# Reading a nanobody interface with phage protein D

The starting design is a 119-residue nanobody (VHH), modelled against a mostly helical surface of phage protein D from Actinomycetes.

Starting nanobody: QVQLVESGGGLVQAGGSLRLSCAASGSIFNVLSIGWYRQAPGKQRELVAAIFGNGFITYADSVKGRFTISRDNAKNTVYLQMNSLKPGDTAVYYCNLKRYSSSSTLGYWGQGTQVTVSS

Target: MPWGKSDEEKQVEAAQRKLQAQQAEDQRAREAFLRTPVGQATEAKKRGDRFFEAQLDAAQLKGAASAFGSSDNTLRPHASAPDTLGQIEEIGWRLEHVSHAFIETGATTTNRMLGTGQGMVTRGLVTGFYLFRNAD

Modelled complex:
Amino acid sequence: MPWGKSDEEKQVEAAQRKLQAQQAEDQRAREAFLRTPVGQATEAKKRGDRFFEAQLDAAQLKGAASAFGSSDNTLRPHASAPDTLGQIEEIGWRLEHVSHAFIETGATTTNRMLGTGQGMVTRGLVTGFYLFRNAD
Amino acid sequence: QVQLVESGGGLVQAGGSLRLSCAASGSIFNVLSIGWYRQAPGKQRELVAAIFGNGFITYADSVKGRFTISRDNAKNTVYLQMNSLKPGDTAVYYCNLKRYSSSSTLGYWGQGTQVTVSS
């Protein structure tokens, strides 16, 4: 008699591995969702929190220092998901307060090639803090 | 990439019931939400019901207790059971799927299905 598993046993084991792989994918997707602002809003709503705060990046300051010219400090709006605030409100939160802060991440200084001083560029981001009140 | 096909709309008398279906033809991995919006003529599109990635379900106040959203993962299909229908529920109903991708939300819409509730 051959050693090993029957064809029926192999089919059952293959189906079980497929189910386990699907469950692992579902778990990873749920964990990724919970790290998003919308996911955090749903969890805060389930807890019955009175307030919820989301932090969303609004713009990034980028610059380039040049040996030949002036520094270029340009504020570039971040194309964040425009529907994120709307989804938080659809869950049952109401936007109450917005504040913004600039968070400097670095600066670069370079000497200008013509000896006319220094160019300086600043890197950073504008971050929005959005306070929501529970509508219930 | 994801196509959404709604079905189950039609004409129904007030007090009646309909069940809408939305079949997704693409990957639904990393779903932020899947659900239903509706738009009546001359009005803004409004959320009706949604299931979020953690299983949280929300309903518009106007439909709570009358509508039930559910999902069949094996068929990649979401349903809206609509009971005790009122003329004010008359609208085009759209299936919507949202996914988080990098730093943005990607939204997919179906073509819509008409629901008409007569008095």

Nothing here is measured in a lab: every structure and every outcome is a computer prediction. Residues are numbered sequentially along each chain, without an antibody numbering scheme.

All three binding loops, or CDRs, reach the target. In CDR2, F52 sits among target F33, V38, T42 and I91, while F56 lies against target T42, K45 and K46. Between them, N54 hydrogen-bonds to target T42 and E43 and touches F33 and L34. In CDR1, F29 meets target E25, and L32 rests on target F33 and T36. CDR3 places K98 against target Q87 and Y100 against target T36. Framework residues Y37 and L47 both contact target E90, with Y37 forming a hydrogen bond.

Each mutant is compared with the baseline, the best design so far, beginning with this one.

## Mutant 1: F56W

Is it correct to say that F56W outperforms the baseline in predicted binding?

Result: Incorrect; it underperforms. The binder's F56 lies against target T42, K45 and K46, where the hydrocarbon stems of the lysines can support a flat ring. Tryptophan is also aromatic, but the mutant has no reliable modelled placement. Its larger double ring may fit this surface poorly.

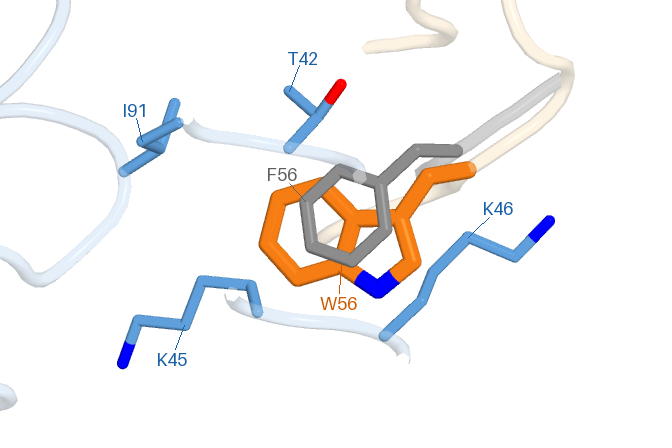
F56W beside target T42, K45, K46 and I91, with the old side chain gray, the new one orange and target residues blue. In every panel, a dashed line is a polar contact in that particular model; some don't hold up in repeat predictions, and the text doesn't count them.

## Mutant 2: F56Q

Would F56Q be expected to hurt how this binder sticks to the target?

Result: Yes, it is predicted to hurt badly. Glutamine replaces the ring against target T42, K45 and K46 with a flexible polar chain, and no convincing complex emerges. Although an amide can hydrogen-bond to lysine, that possibility apparently cannot replace a broad nonpolar face.

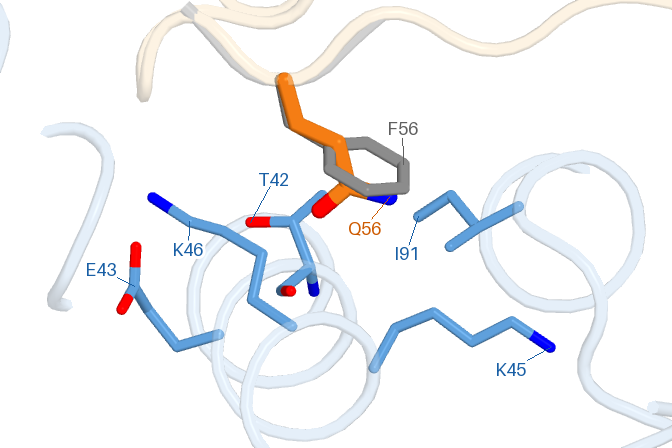
F56Q laid onto the baseline pose, near target T42, E43, K45, K46 and I91.

## Mutant 3: F52I

Is F52I predicted to be a stronger binder than the baseline?

Result: No, it is predicted to be much weaker. The binder's F52 spans a largely hydrophobic patch formed by target F33, V38, T42 and I91. Isoleucine keeps the hydrophobicity, yet the binder's position becomes uncertain. A shorter, branched side chain probably cannot cover the same patch.

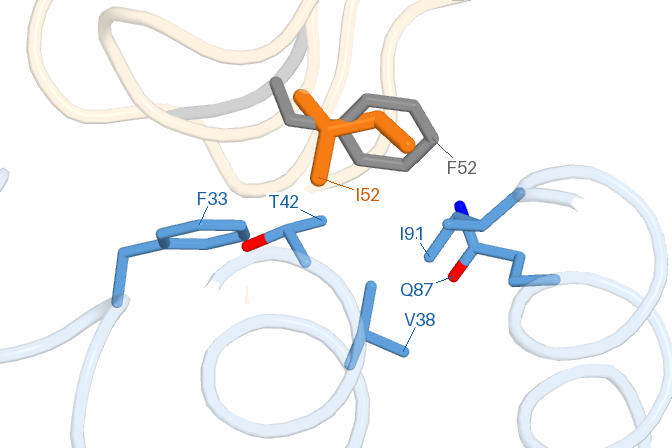
F52I laid onto the baseline pose, among target F33, V38, T42 and I91.

## Mutant 4: S33A

Would choosing S33A give a better predicted binder than the baseline?

Result: No, a far worse one. The binder's S33, in CDR1, has no consistent target contact, and the alanine mutant cannot be placed reliably, so contacts do not explain the loss. The missing hydroxyl might normally help support the nanobody's own loop structure.

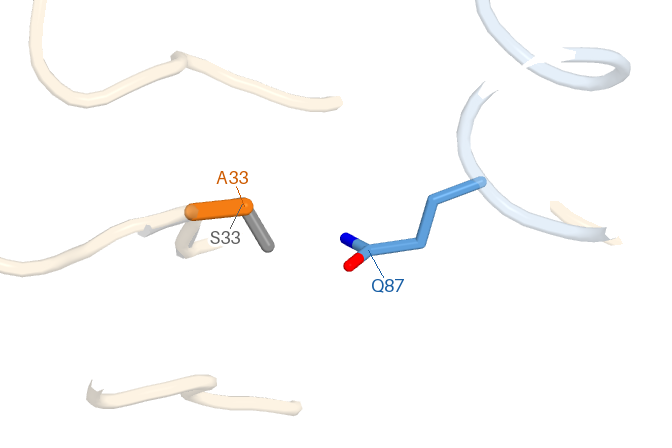
S33A superimposed on the baseline pose, with target Q87.

## Mutant 5: N30G

Is it correct to expect N30G to outperform the baseline?

Result: Incorrect; predicted performance is on par. The binder's N30 only grazes target A29 and A32, and glycine still brushes A29. Removing the side chain changes little, suggesting that this asparagine contributes little. The starting design remains the baseline.

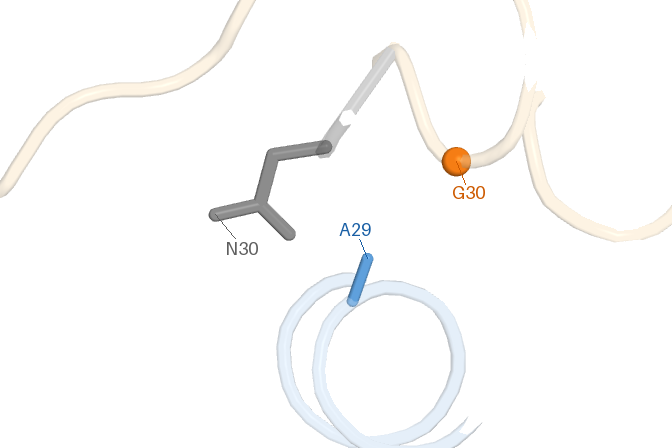
N30G near target A29, with the old binder laid onto the new pose.

## Mutant 6: F56S

Would F56S weaken the binder's predicted hold on the target?

Result: Yes, the predicted loss is large. Serine is small and polar, with little surface to offer target T42, K45 and K46, and the mutant lacks a dependable pose. Together with the tryptophan and glutamine results, this suggests that binder position 56 favors an aromatic ring of phenylalanine's size.

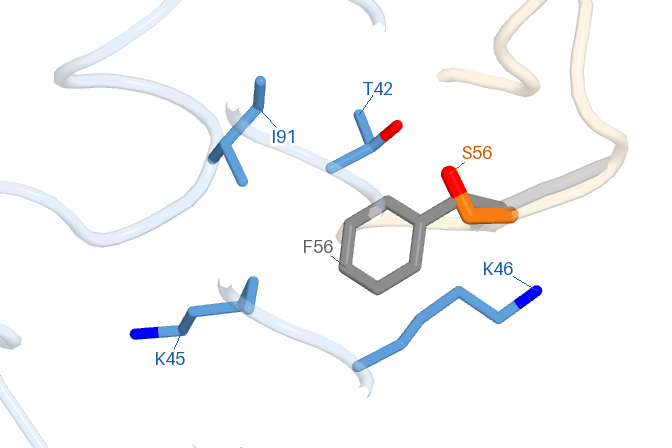
F56S laid onto the baseline pose, beside target T42, K45, K46 and I91.

## Mutant 7: N54D

Is N54D a stronger binder than the baseline in the predictions?

Result: No, it is predicted to be weaker. The binder's N54 hydrogen-bonds to target T42 and E43. Aspartate has nearly the same shape, but loses the amide's hydrogen-bond donor and would bring a negative charge near E43. Either could explain the decline, though the new pose is too uncertain to tell.

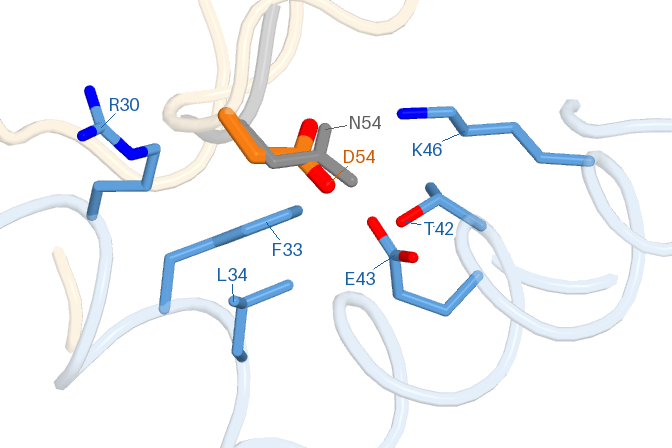
N54D superimposed on the baseline pose, near target F33, L34, T42 and E43.

## Mutant 8: G53W

Would ordering G53W be expected to deliver a better binder?

Result: No, the prediction is a worse binder. The binder's G53 lightly touches target R30 and F33, and with tryptophan there is no trustworthy placement. A bulky group between binder F52 and N54 may crowd the interface or disturb a turn that relies on glycine's backbone freedom.

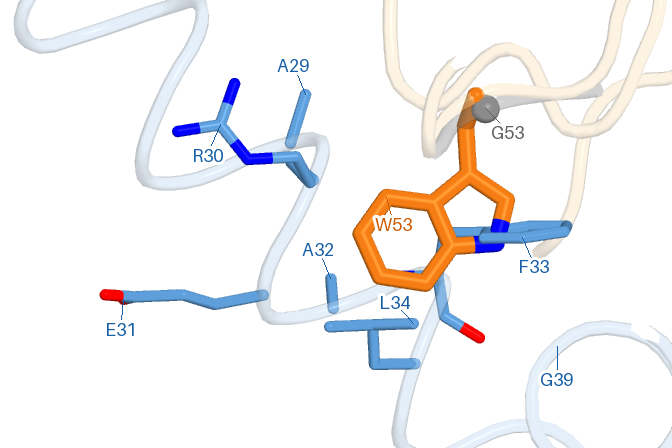
G53W laid onto the baseline pose, beside target residues A29 through L34 and G39.

## Mutant 9: N30E

Is it correct to say that N30E outperforms the baseline in modelled binding?

Result: Correct, and by a wide margin. The binder's N30 grazes target A29 and A32, whereas E30 has no consistent target contact. Elsewhere, binder Y100 gains a contact with target F33.

The substituted residue's own contacts do not explain the gain. Glutamate may act indirectly, through loop shape or long-range electrostatics. Since glycine here makes no real difference, simply removing asparagine is unlikely to be the cause. N30E is carried into the new baseline.

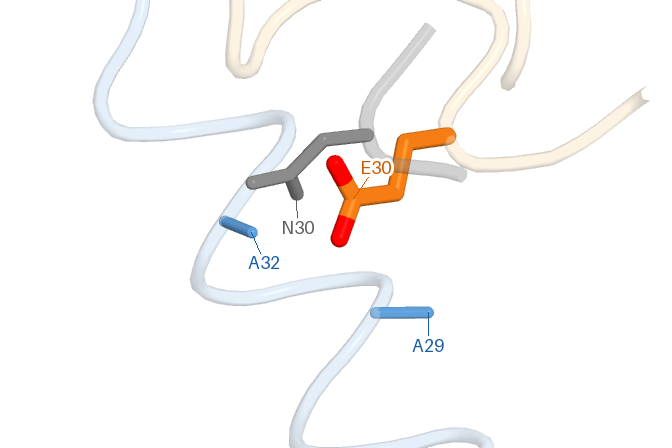
N30E with target A29 and A32.

## Mutant 10: Y100M

Would Y100M hurt predicted binding to the target?

Result: No, it is predicted to help. Binder position 100 contacts target A32, F33 and T36 both before and after the substitution, so the partners alone do not explain the improvement. Flexible, nonpolar methionine may conform to this mostly hydrophobic patch better than a rigid tyrosine ring. The baseline becomes N30E/Y100M.

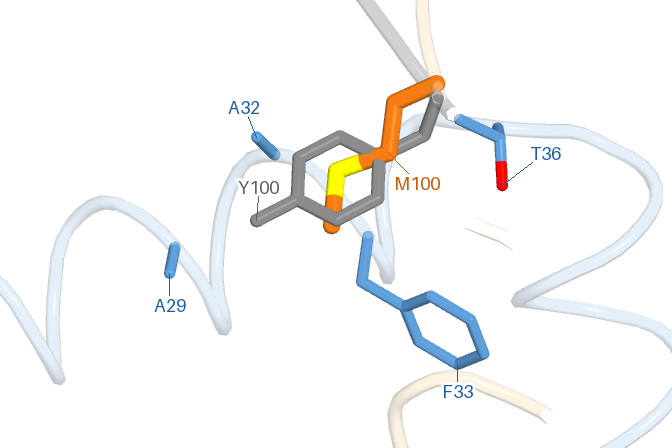
Y100M beside target A29, A32, F33 and T36.

## Mutant 11: F52Y

Is F52Y expected to bind more strongly than the baseline?

Result: No, predicted binding is far weaker. The binder's F52 nestles among target F33, V38, T42 and I91, but Y52 keeps no consistent contact and the nanobody shifts position. Tyrosine adds only a hydroxyl, which this patch probably cannot accommodate. With F52I, this points to a site selective for both shape and polarity.

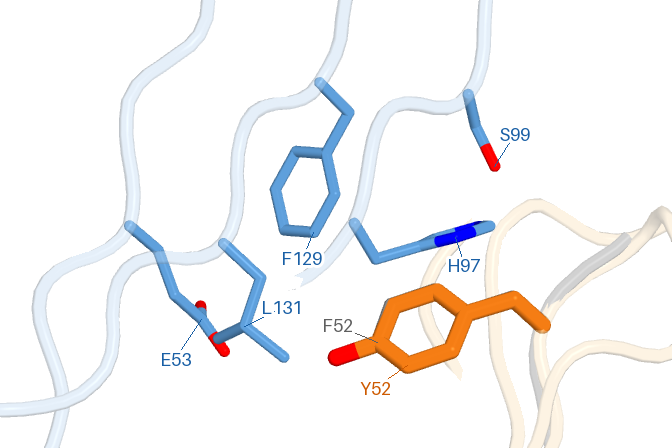
F52Y with the old binder laid onto the new pose, showing target E53, H97, S99, F129 and L131.

## Mutant 12: S33G

Would choosing S33G give a better predicted binder than the current one?

Result: No, a much worse one. In this baseline, binder S33 just reaches target Q87, and glycine loses that touch. Other contacts disappear too: binder L32 with target V38, binder M100 with target F33, and the hydrogen bond from binder T58 to the backbone of target E90. Since alanine also fares badly, serine plausibly helps hold the surrounding binding surface in shape.

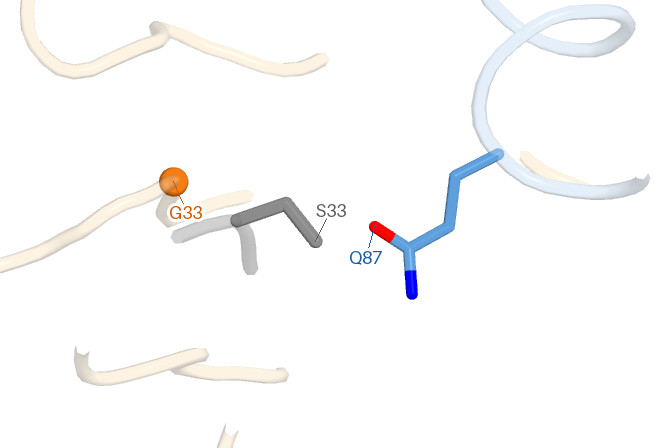
S33G with target Q87.

## Mutant 13: T105Y

Is it correct to expect better binding from T105Y than from the baseline?

Result: Incorrect; it is predicted to underperform severely. The binder's T105, in CDR3, only skims target D83 and Q87, and the tyrosine mutant has no reliable pose. Such light contacts do not account for so large a loss. The ring may crowd the interface edge or alter the loop.

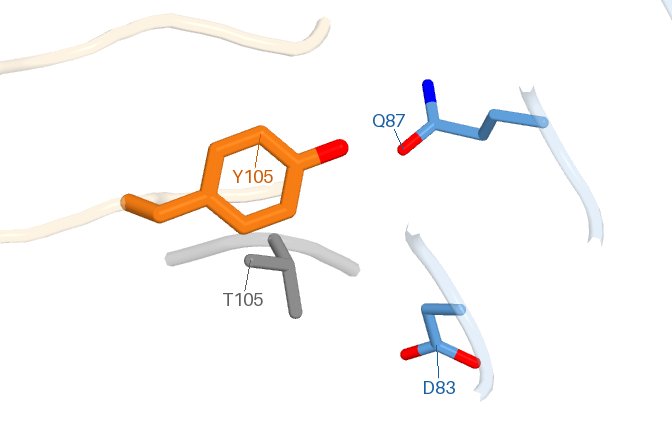
T105Y laid onto the baseline pose, near target D83 and Q87.

## Mutant 14: L106M

Would L106M be expected to loosen the binder's hold?

Result: No, it likely has no real effect on predicted binding. The binder's L106 makes only glancing contact with target D83, and methionine has no steady partner. Exchanging similarly sized hydrophobic residues seems to matter little at this edge. The baseline keeps L106.

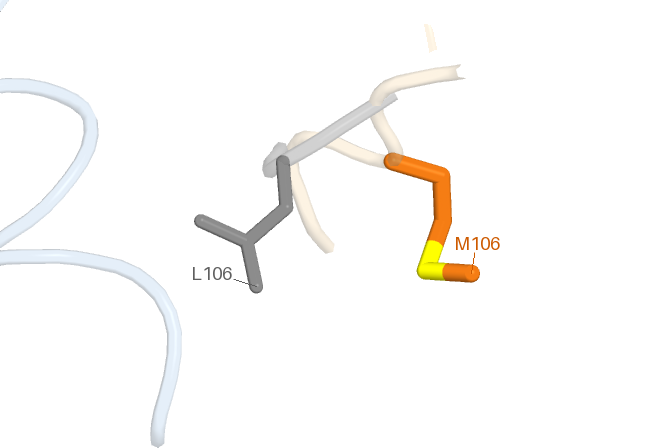
L106M with the old binder laid onto the new pose and no target residue close enough to draw.

## Mutant 15: L106N

Is L106N predicted to be a stronger binder than the baseline?

Result: No, about equivalent. Asparagine brushes target D83 much as leucine does. With both polar and nonpolar replacements tolerated, binder position 106 appears to contribute little to the interface. The baseline is unchanged.

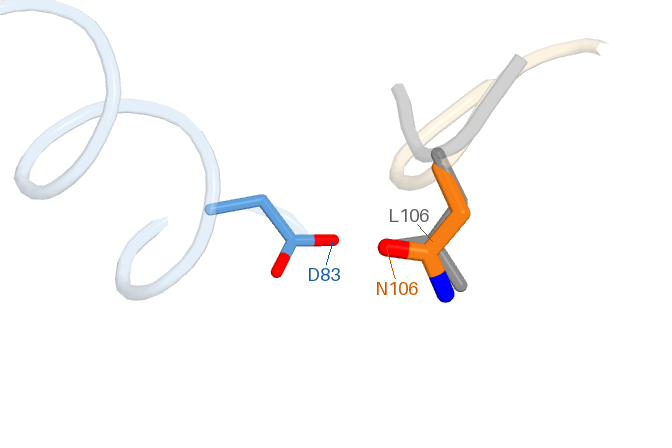
L106N beside target D83.

## Mutant 16: G53Y

Would ordering G53Y be expected to give a better binder?

Result: No, a far worse one is predicted. Where binder G53 only grazes target F33, tyrosine contacts target F33, L34, T42 and E43 and hydrogen-bonds to E43. The nanobody moves, and its N54 gains contact with target K46, a backbone hydrogen bond to that lysine, and a hydrogen bond to the backbone of target T42.

However, binder F52 loses target F33 and V38, and binder L32 also loses V38. The new contacts apparently cannot repay the loss of this hydrophobic packing. As with G53W, bulk at this position seems to disrupt how CDR2 sits, and the substitution is not kept.

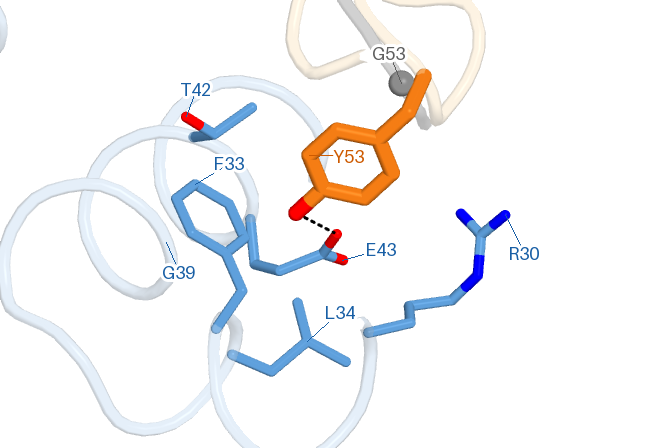
G53Y with the old binder laid onto the new pose, near target F33, L34, T42 and E43.

## What this target wants from a binder

The best design overall is N30E/Y100M. It is predicted to bind far better than the starting design, and its modelled interface carries moderate confidence.

Final nanobody: QVQLVESGGGLVQAGGSLRLSCAASGSIFEVLSIGWYRQAPGKQRELVAAIFGNGFITYADSVKGRFTISRDNAKNTVYLQMNSLKPGDTAVYYCNLKRMSSSSTLGYWGQGTQVTVSS

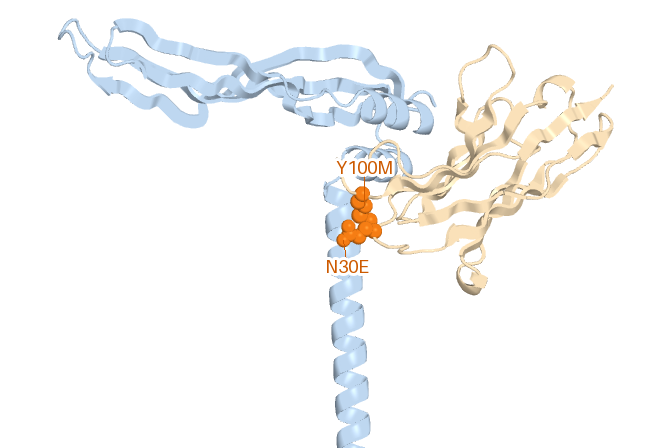
The whole final complex, with the target pale blue, the binder pale orange and the N30E/Y100M side chains as orange spheres.

The predictions favor an interface built around CDR2. Phenylalanine at binder position 52 suits the patch of target F33, V38, T42 and I91. A second phenylalanine at 56 covers target T42, K45, K46 and I91. Between them, the preferred residues are a compact glycine at 53 and a neutral asparagine at 54, which hydrogen-bonds to target T42 and E43.

Around that core, the predictions favor methionine over tyrosine at binder position 100, against target A32, F33 and T36. They also favor glutamate at binder position 30 and serine at 33, both probably acting indirectly. The final interface further includes binder L32 against target F33 and V38, binder K98 against target Q87, and binder Y37, L47 and T58 around target E90. No mutant probes these positions, so their preferences remain open.

The changes to avoid in the binder, according to these predictions, are resizing or adding polarity to F52 or F56, putting large aromatics at 53 or 105, placing a negative charge at 54, and removing the hydroxyl at 33. Position 106 tolerates both replacements tried. Extra contacts are unlikely to help if they pull the nanobody away from target F33 and V38.